The binder covers a patch of loops and strand edges on a conserved Vibrio protein that contains a double-stranded beta-helix domain. Charged side chains, nonpolar ones and exposed backbone all lie within this surface.

Target: MKKMITPCITSLIISSGVYAASSKDLVKSTQSWNGTELPSINLQHPQVTIKEITIAPGERLPVHLHPVINAGILLEGKLRVYSEDRQKVLQLEAGTEHNNLIEMVNQYHYGVNNGSQPAKIVVFYISEKDGTVTKLKH

Starting binder, a 94-residue minibinder: MTAEEFAKELIGYVEDFKNKKYPSEYYLETLRKLVKTAADNGFAGDEEAAQYLLKFFKIGQILGLADESAEVVENIYKEAGKPEELQLFIDLLI

Backbone model:
Amino acid sequence: MKKMITPCITSLIISSGVYAASSKDLVKSTQSWNGTELPSINLQHPQVTIKEITIAPGERLPVHLHPVINAGILLEGKLRVYSEDRQKVLQLEAGTEHNNLIEMVNQYHYGVNNGSQPAKIVVFYISEKDGTVTKLKH
Amino acid sequence: MTAEEFAKELIGYVEDFKNKKYPSEYYLETLRKLVKTAADNGFAGDEEAAQYLLKFFKIGQILGLADESAEVVENIYKEAGKPEELQLFIDLLI
């Protein structure tokens, strides 16, 4: 005894929406995230560096500064950035509108991965050719 | 010693310190020895050795010793008179 159920196959036409180029500013500022004005720059032989930095859960970076304009996008995890004196704090979280920063220039700061997952951040630096982009505090 | 031999030794230290808890001073003392070896032999320019030295350094950042560890590295390269090698290490870190 065989039951035959013939399902009515409705052809689902997946309509392609119209896709057009679009853009959105994630950040646009003349200031670093802590409110300090970005410095003027004058580069004779400019160099761009793009770093991908992975920071393990609970990892704290040493206190450092960048002598050059730099900006970043957090792709994964969480990263909390402190001024050296801890008076300014920025919490970054990937996948949210708080995934980016214009970093401090010539001011000491440090980061900590305050999440339970690896943090992955991409940072853009604009410097002189072969110029130093990061200095640790002695 | 060669950069390959140093990298192999570093792998051992990374595994040891991930698997055992040591006093902070023993970690810092070990870091001093490893960084001194790198500075004395010019290993900052060897990609594999530099990457494993960075892995060992990052254990200090997990242990809450980031600034103490950075001071160790800076003092050793300052004493060696090798600021360009110090900068190579810093560039790998951040």

Every structure and every effect on binding here is a computational prediction, not a measurement. The binder's helix 3 lies along the target's loop around E59, helix 4 crosses the target's P62, and helix 5 meets the stretch around the target's T134. Each mutant carries swaps in the binder and is compared with the reference, the best design so far.

## Position 58, asparagine

Would K58→N be expected to bind better or worse than the reference?

Result: Worse, by prediction. In helix 3, lysine hydrogen-bonds to the backbone of the target's T54 and forms a salt bridge with its E59. Asparagine hydrogen-bonds to E59 but is neutral and apparently too short to reach T54.

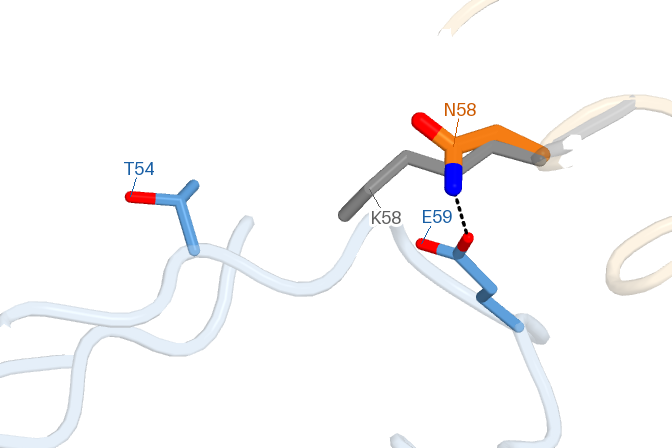
K58→N beside target T54 and E59, with the old side chain gray, the new one orange and the target's residues blue. Throughout, dashed lines are the polar contacts of just the one model drawn; the text goes by what most predictions agree on, which may be fewer bonds.

## Positions 90 and 94

How does predicted affinity change with I90→W/I94→Q?

Result: It falls sharply. I90, in helix 5, rests against the target's T134 and L136, and the terminal I94 against its L61, H64 and T134. The mutant has no reliable placement. Tryptophan's bulk or glutamine's polarity could each spoil this nonpolar fit.

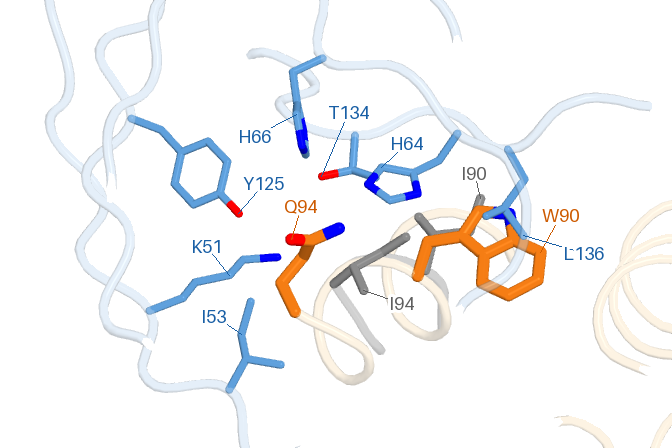
I90→W/I94→Q laid onto the reference pose, near target K51, H64, T134 and L136.

## Position 90, leucine

Is I90→L a worse binder than the reference?

Result: Yes, it is predicted to bind far worse. Leucine keeps the target's L136 but loses T134, while the binder's Q61 picks up the target's P62. Leucine and isoleucine have the same atoms, so the position of the branch probably matters here.

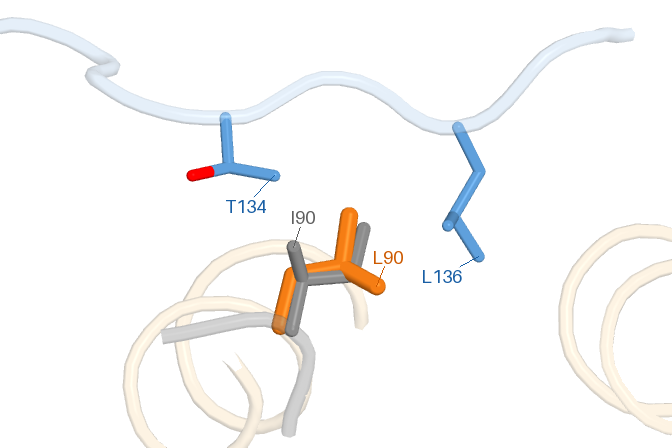
I90→L with target T134 and L136.

## Position 58, glutamine

Is K58→Q predicted to strengthen or weaken binding?

Result: To weaken it greatly. Glutamine only grazes the target's E59, with neither the salt bridge nor the bond to T54. Although longer than asparagine, it makes no replacement hydrogen bond, which may explain the larger loss.

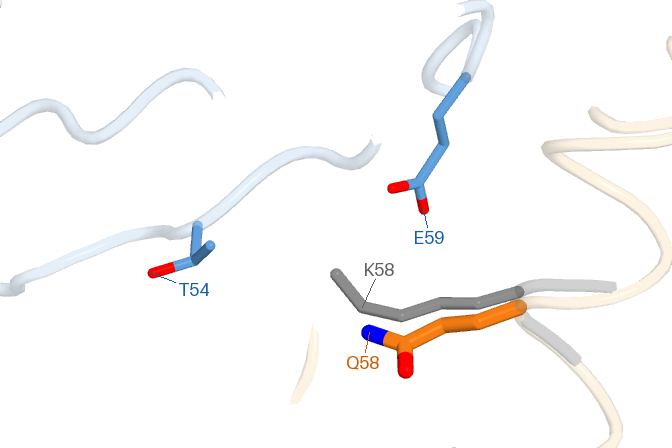
K58→Q with target T54 and E59.

## Positions 74 and 87

After E74→D/Q87→N, how well should the binder bind?

Result: Probably far less well. Each swap shortens a side chain by one carbon. In helix 4, D74 keeps the target's H138 but loses L136. In helix 5, N87 only brushes the target's T132 and drops the bond to T134's backbone. The binder's I94 also loses its backbone bond to the target's Y125. Lost reach is a plausible cause, at either position.

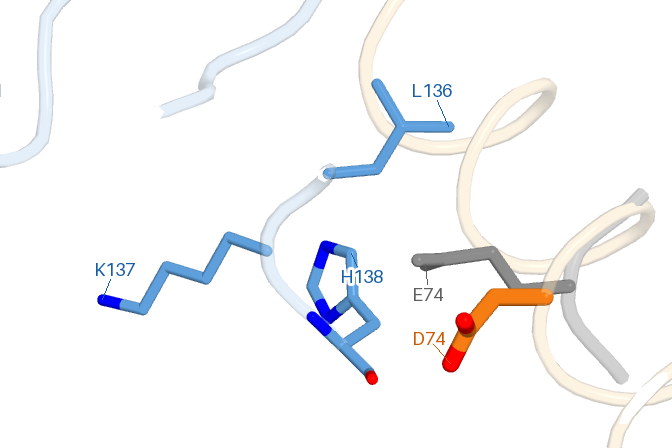
E74→D with target L136, K137 and H138.

## Positions 58 and 66

Would moving to K58→F/A66→L improve our hit?

Result: No, a large predicted setback, with no dependable model of the complex. Phenylalanine cannot make lysine's polar bonds, and leucine adds bulk where helix 4's small A66 meets the target's P62. Either could be responsible.

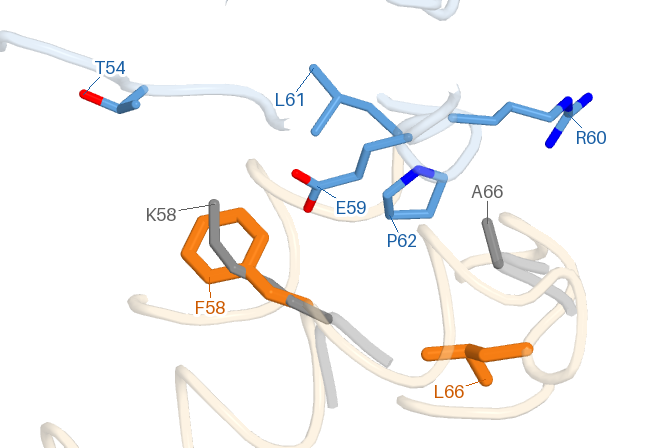
K58→F/A66→L laid onto the reference pose, near target T54, E59 and P62.

## Position 62, tyrosine

Would I62→Y bind better or worse in the model?

Result: Far worse than the reference. Isoleucine in helix 3 sits against the target's E59, whereas tyrosine only skims the target's A56, P57 and E59. The broad ring seems unable to settle against this turn as the compact side chain does.

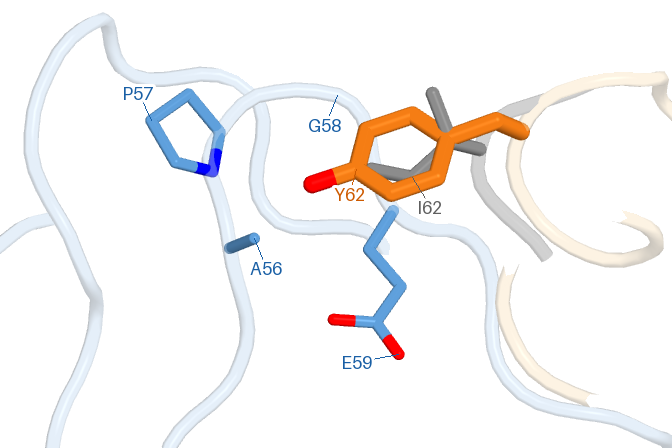
I62→Y with target A56, P57, G58 and E59.

## Position 93, alanine

What does L93→A do to predicted affinity?

Result: It falls. Leucine in helix 5 covers the target's P62; alanine just grazes its L61. The binder's I94 shifts from L61 to P62, Q61 loses its hydrogen bond to the target's E59, and A70 replaces E74 against the target's L136. This rearrangement apparently fails to make up for the missing nonpolar bulk.

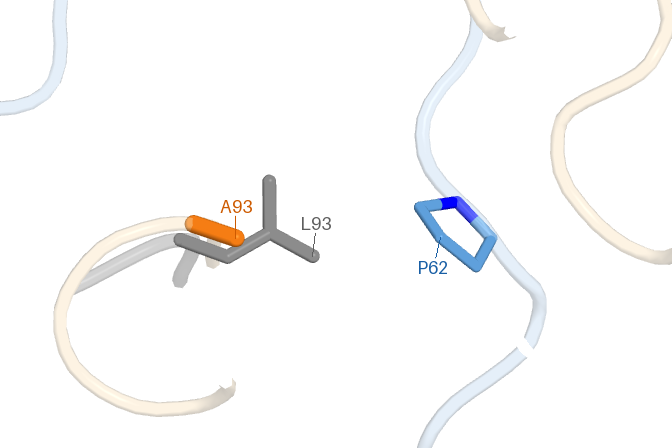
L93→A with target P62.

## Positions 74 and 77

Is the binder worse after E74→V/Y77→F?

Result: No, it is predicted to bind better, and becomes the reference. Valine touches the target's L136 and H138 as glutamate did, and an uncharged side chain may suit that leucine better. Position 77, also in helix 4, has no lasting target contact with either ring. The unchanged contacts cannot tell us which swap helps.

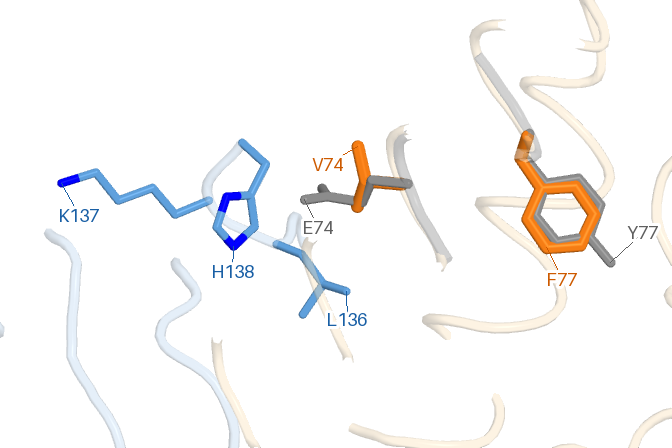
E74→V/Y77→F with target L136, K137 and H138.

## Position 61, methionine

Is Q61→M predicted to strengthen or weaken binding?

Result: To strengthen it, so this swap is carried forward too. In helix 3, methionine gives up glutamine's hydrogen bond to the target's E59 but still lies along E59, R60 and L61, keeping the backbone-to-backbone bond with R60. The binder's F57 now meets the target's P62, and its I62 meets the target's G58, while K58 loses its salt bridge. Closer nonpolar packing seems to outweigh the polar losses.

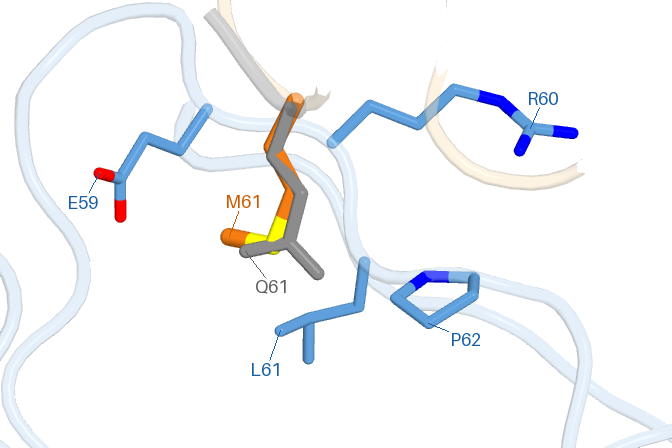
Q61→M with target E59, R60, L61 and P62.

## Positions 66 and 94

How well is the binder expected to bind after A66→D/I94→Q?

Result: Far less well than before, and its placement is uncertain. Aspartate would put charge against the target's P62, and glutamine would remove isoleucine's nonpolar contact with its L61, H64 and T134. I94→Q has now appeared in two poorly ranked pairs, but never alone.

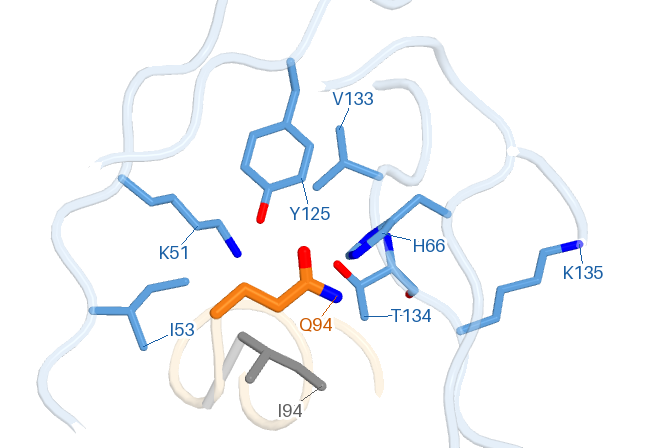
I94→Q laid onto the reference pose, near target K51, Y125 and T134.

## Positions 58 and 70

Would K58→H/A70→Y give us a better hit?

Result: No, a major predicted setback, without a trustworthy bound structure. Histidine lacks the reach that takes lysine to the target's T54, and tyrosine may crowd the target's P62, which A70 touches from helix 4.

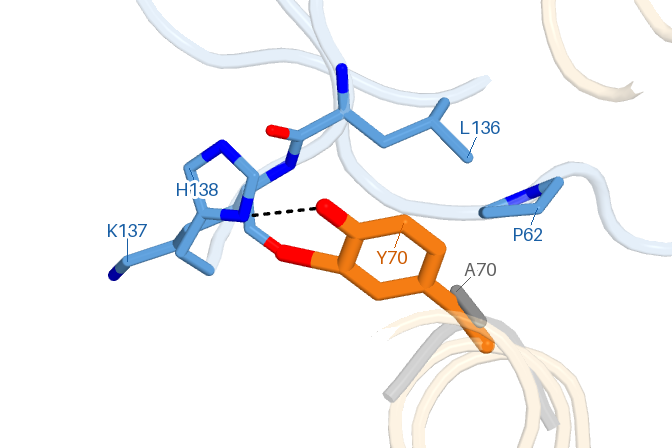
A70→Y with target P62, L136, K137 and H138.

## Position 58, histidine

Would K58→H alone be predicted to bind better or worse?

Result: Worse than the reference. Like asparagine, histidine hydrogen-bonds to the target's E59 and misses T54. The binder's I62 also leaves the target's G58, and I94 loses its backbone bond to the target's K51. The loss is smaller than for the preceding pair, suggesting that A70→Y adds harm there.

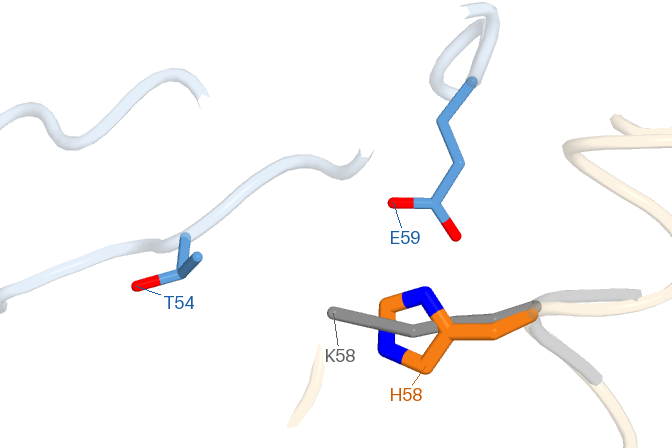
K58→H with target T54 and E59.

## Positions 66 and 91

What happens to predicted affinity with A66→L/D91→K?

Result: It drops steeply, and the binder cannot be placed reliably. Leucine again enlarges the side chain facing the target's P62. D91, in helix 5, makes a backbone hydrogen bond to the target's K51, and lysine would bring a like charge nearby. Crowding and repulsion are both possible.

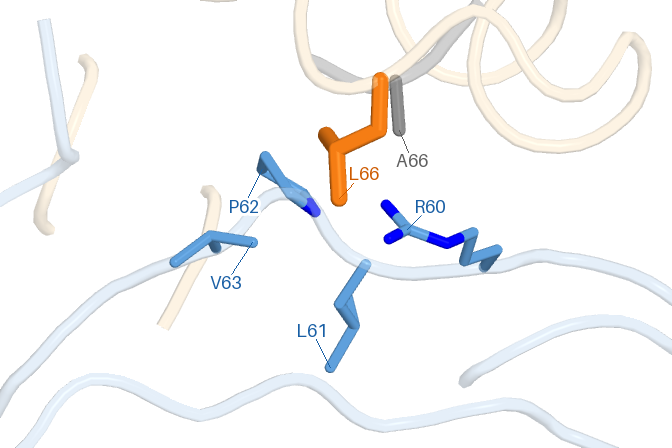
A66→L laid onto the reference pose, near target R60, L61, P62 and V63.

## Positions 58 and 67

Does K58→A/D67→W make a worse binder?

Result: Yes, far worse by prediction, with no credible bound arrangement. D67, in helix 4, forms a salt bridge with the target's R60 and hydrogen-bonds to the backbone of its V63. Tryptophan has no carboxylate for these jobs, and alanine cannot reach the target's T54. Their separate costs are unknown.

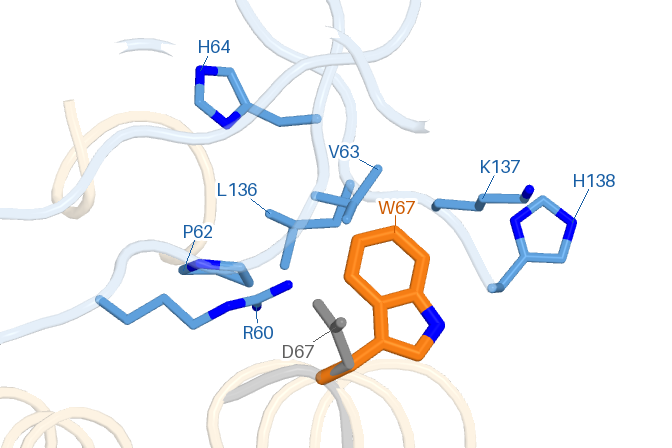
D67→W laid onto the reference pose, near target R60, P62, V63 and H64.

## Position 66, tyrosine

Should A66→Y strengthen or weaken binding?

Result: It is predicted to weaken it greatly. Tyrosine lies against the target's R60 instead of P62. The binder's M61 loses the target's L61 and its backbone bond with R60, and I62 loses the target's G58, although K58 regains its salt bridge. The ring probably pries helix 3 from the loop, consistent with the poor showing of every larger residue tried here.

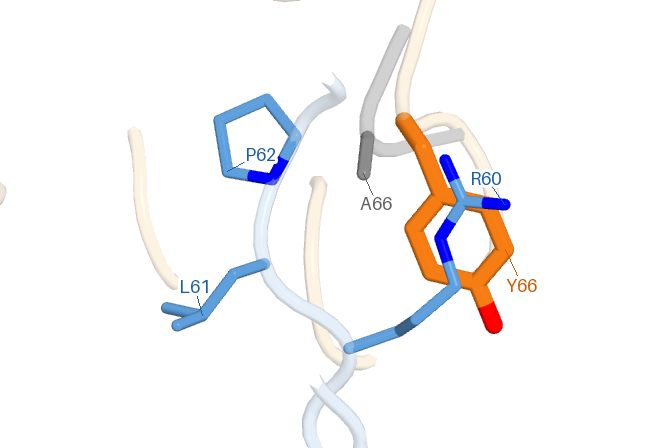
A66→Y with target R60, L61 and P62.

## Positions 61 and 90

After M61→Y/I90→V, how well does the binder bind?

Result: Probably much less well. Tyrosine spans the target's E59 through P62 but loses the backbone bond with R60. The binder's F57 and A70 leave P62, and K58 leaves E59. Valine keeps the target's T134 and L136, and the binder's L93 gains L136. The disruption clusters near the tyrosine, but neither swap is tested alone.

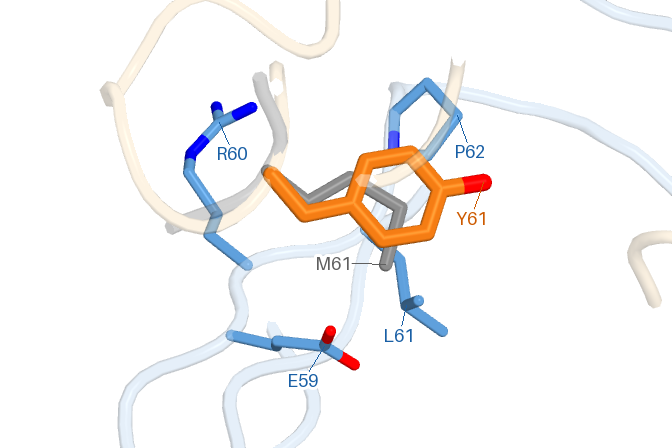
M61→Y with target E59, R60, L61 and P62.

## What this target wants

The best design carries Q61→M/E74→V/Y77→F. It is predicted to bind far better than the start, with a confidently modelled interface.

Final binder: MTAEEFAKELIGYVEDFKNKKYPSEYYLETLRKLVKTAADNGFAGDEEAAQYLLKFFKIGMILGLADESAEVVVNIFKEAGKPEELQLFIDLLI

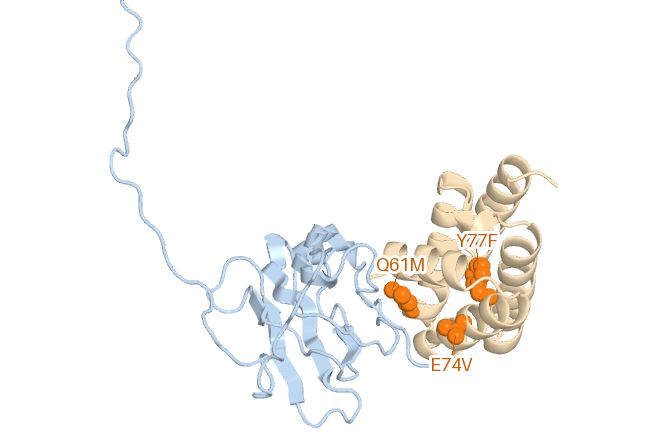
The final complex, with the target pale blue, the binder pale orange and side chains that differ from the start as orange spheres.

The predictions favor a close nonpolar fit around the target's E59–P62 loop. On the binder, that means flexible methionine at 61, compact isoleucine at 62, and F57 and L93 against the target's P62. Position 66 is best left as alanine, and probably 70 as well.

They also favor lysine at binder position 58. Its reach to the target's T54 backbone seems to matter more than its salt bridge, which the best design lacks. The binder's D67 and Q87 supply further polar anchors, though each is changed only in a pair.

Along the target's T134–H138 stretch, the predictions favor isoleucine at binder position 90, and valine at 74 together with F77. The terminal I94 contributes nonpolar contact and backbone bonds to the target's K51 and T134.

The swaps to avoid, on these predictions, are those that put large rings at binder positions 62 or 66, shorten 58 or 93, or move the branch at 90.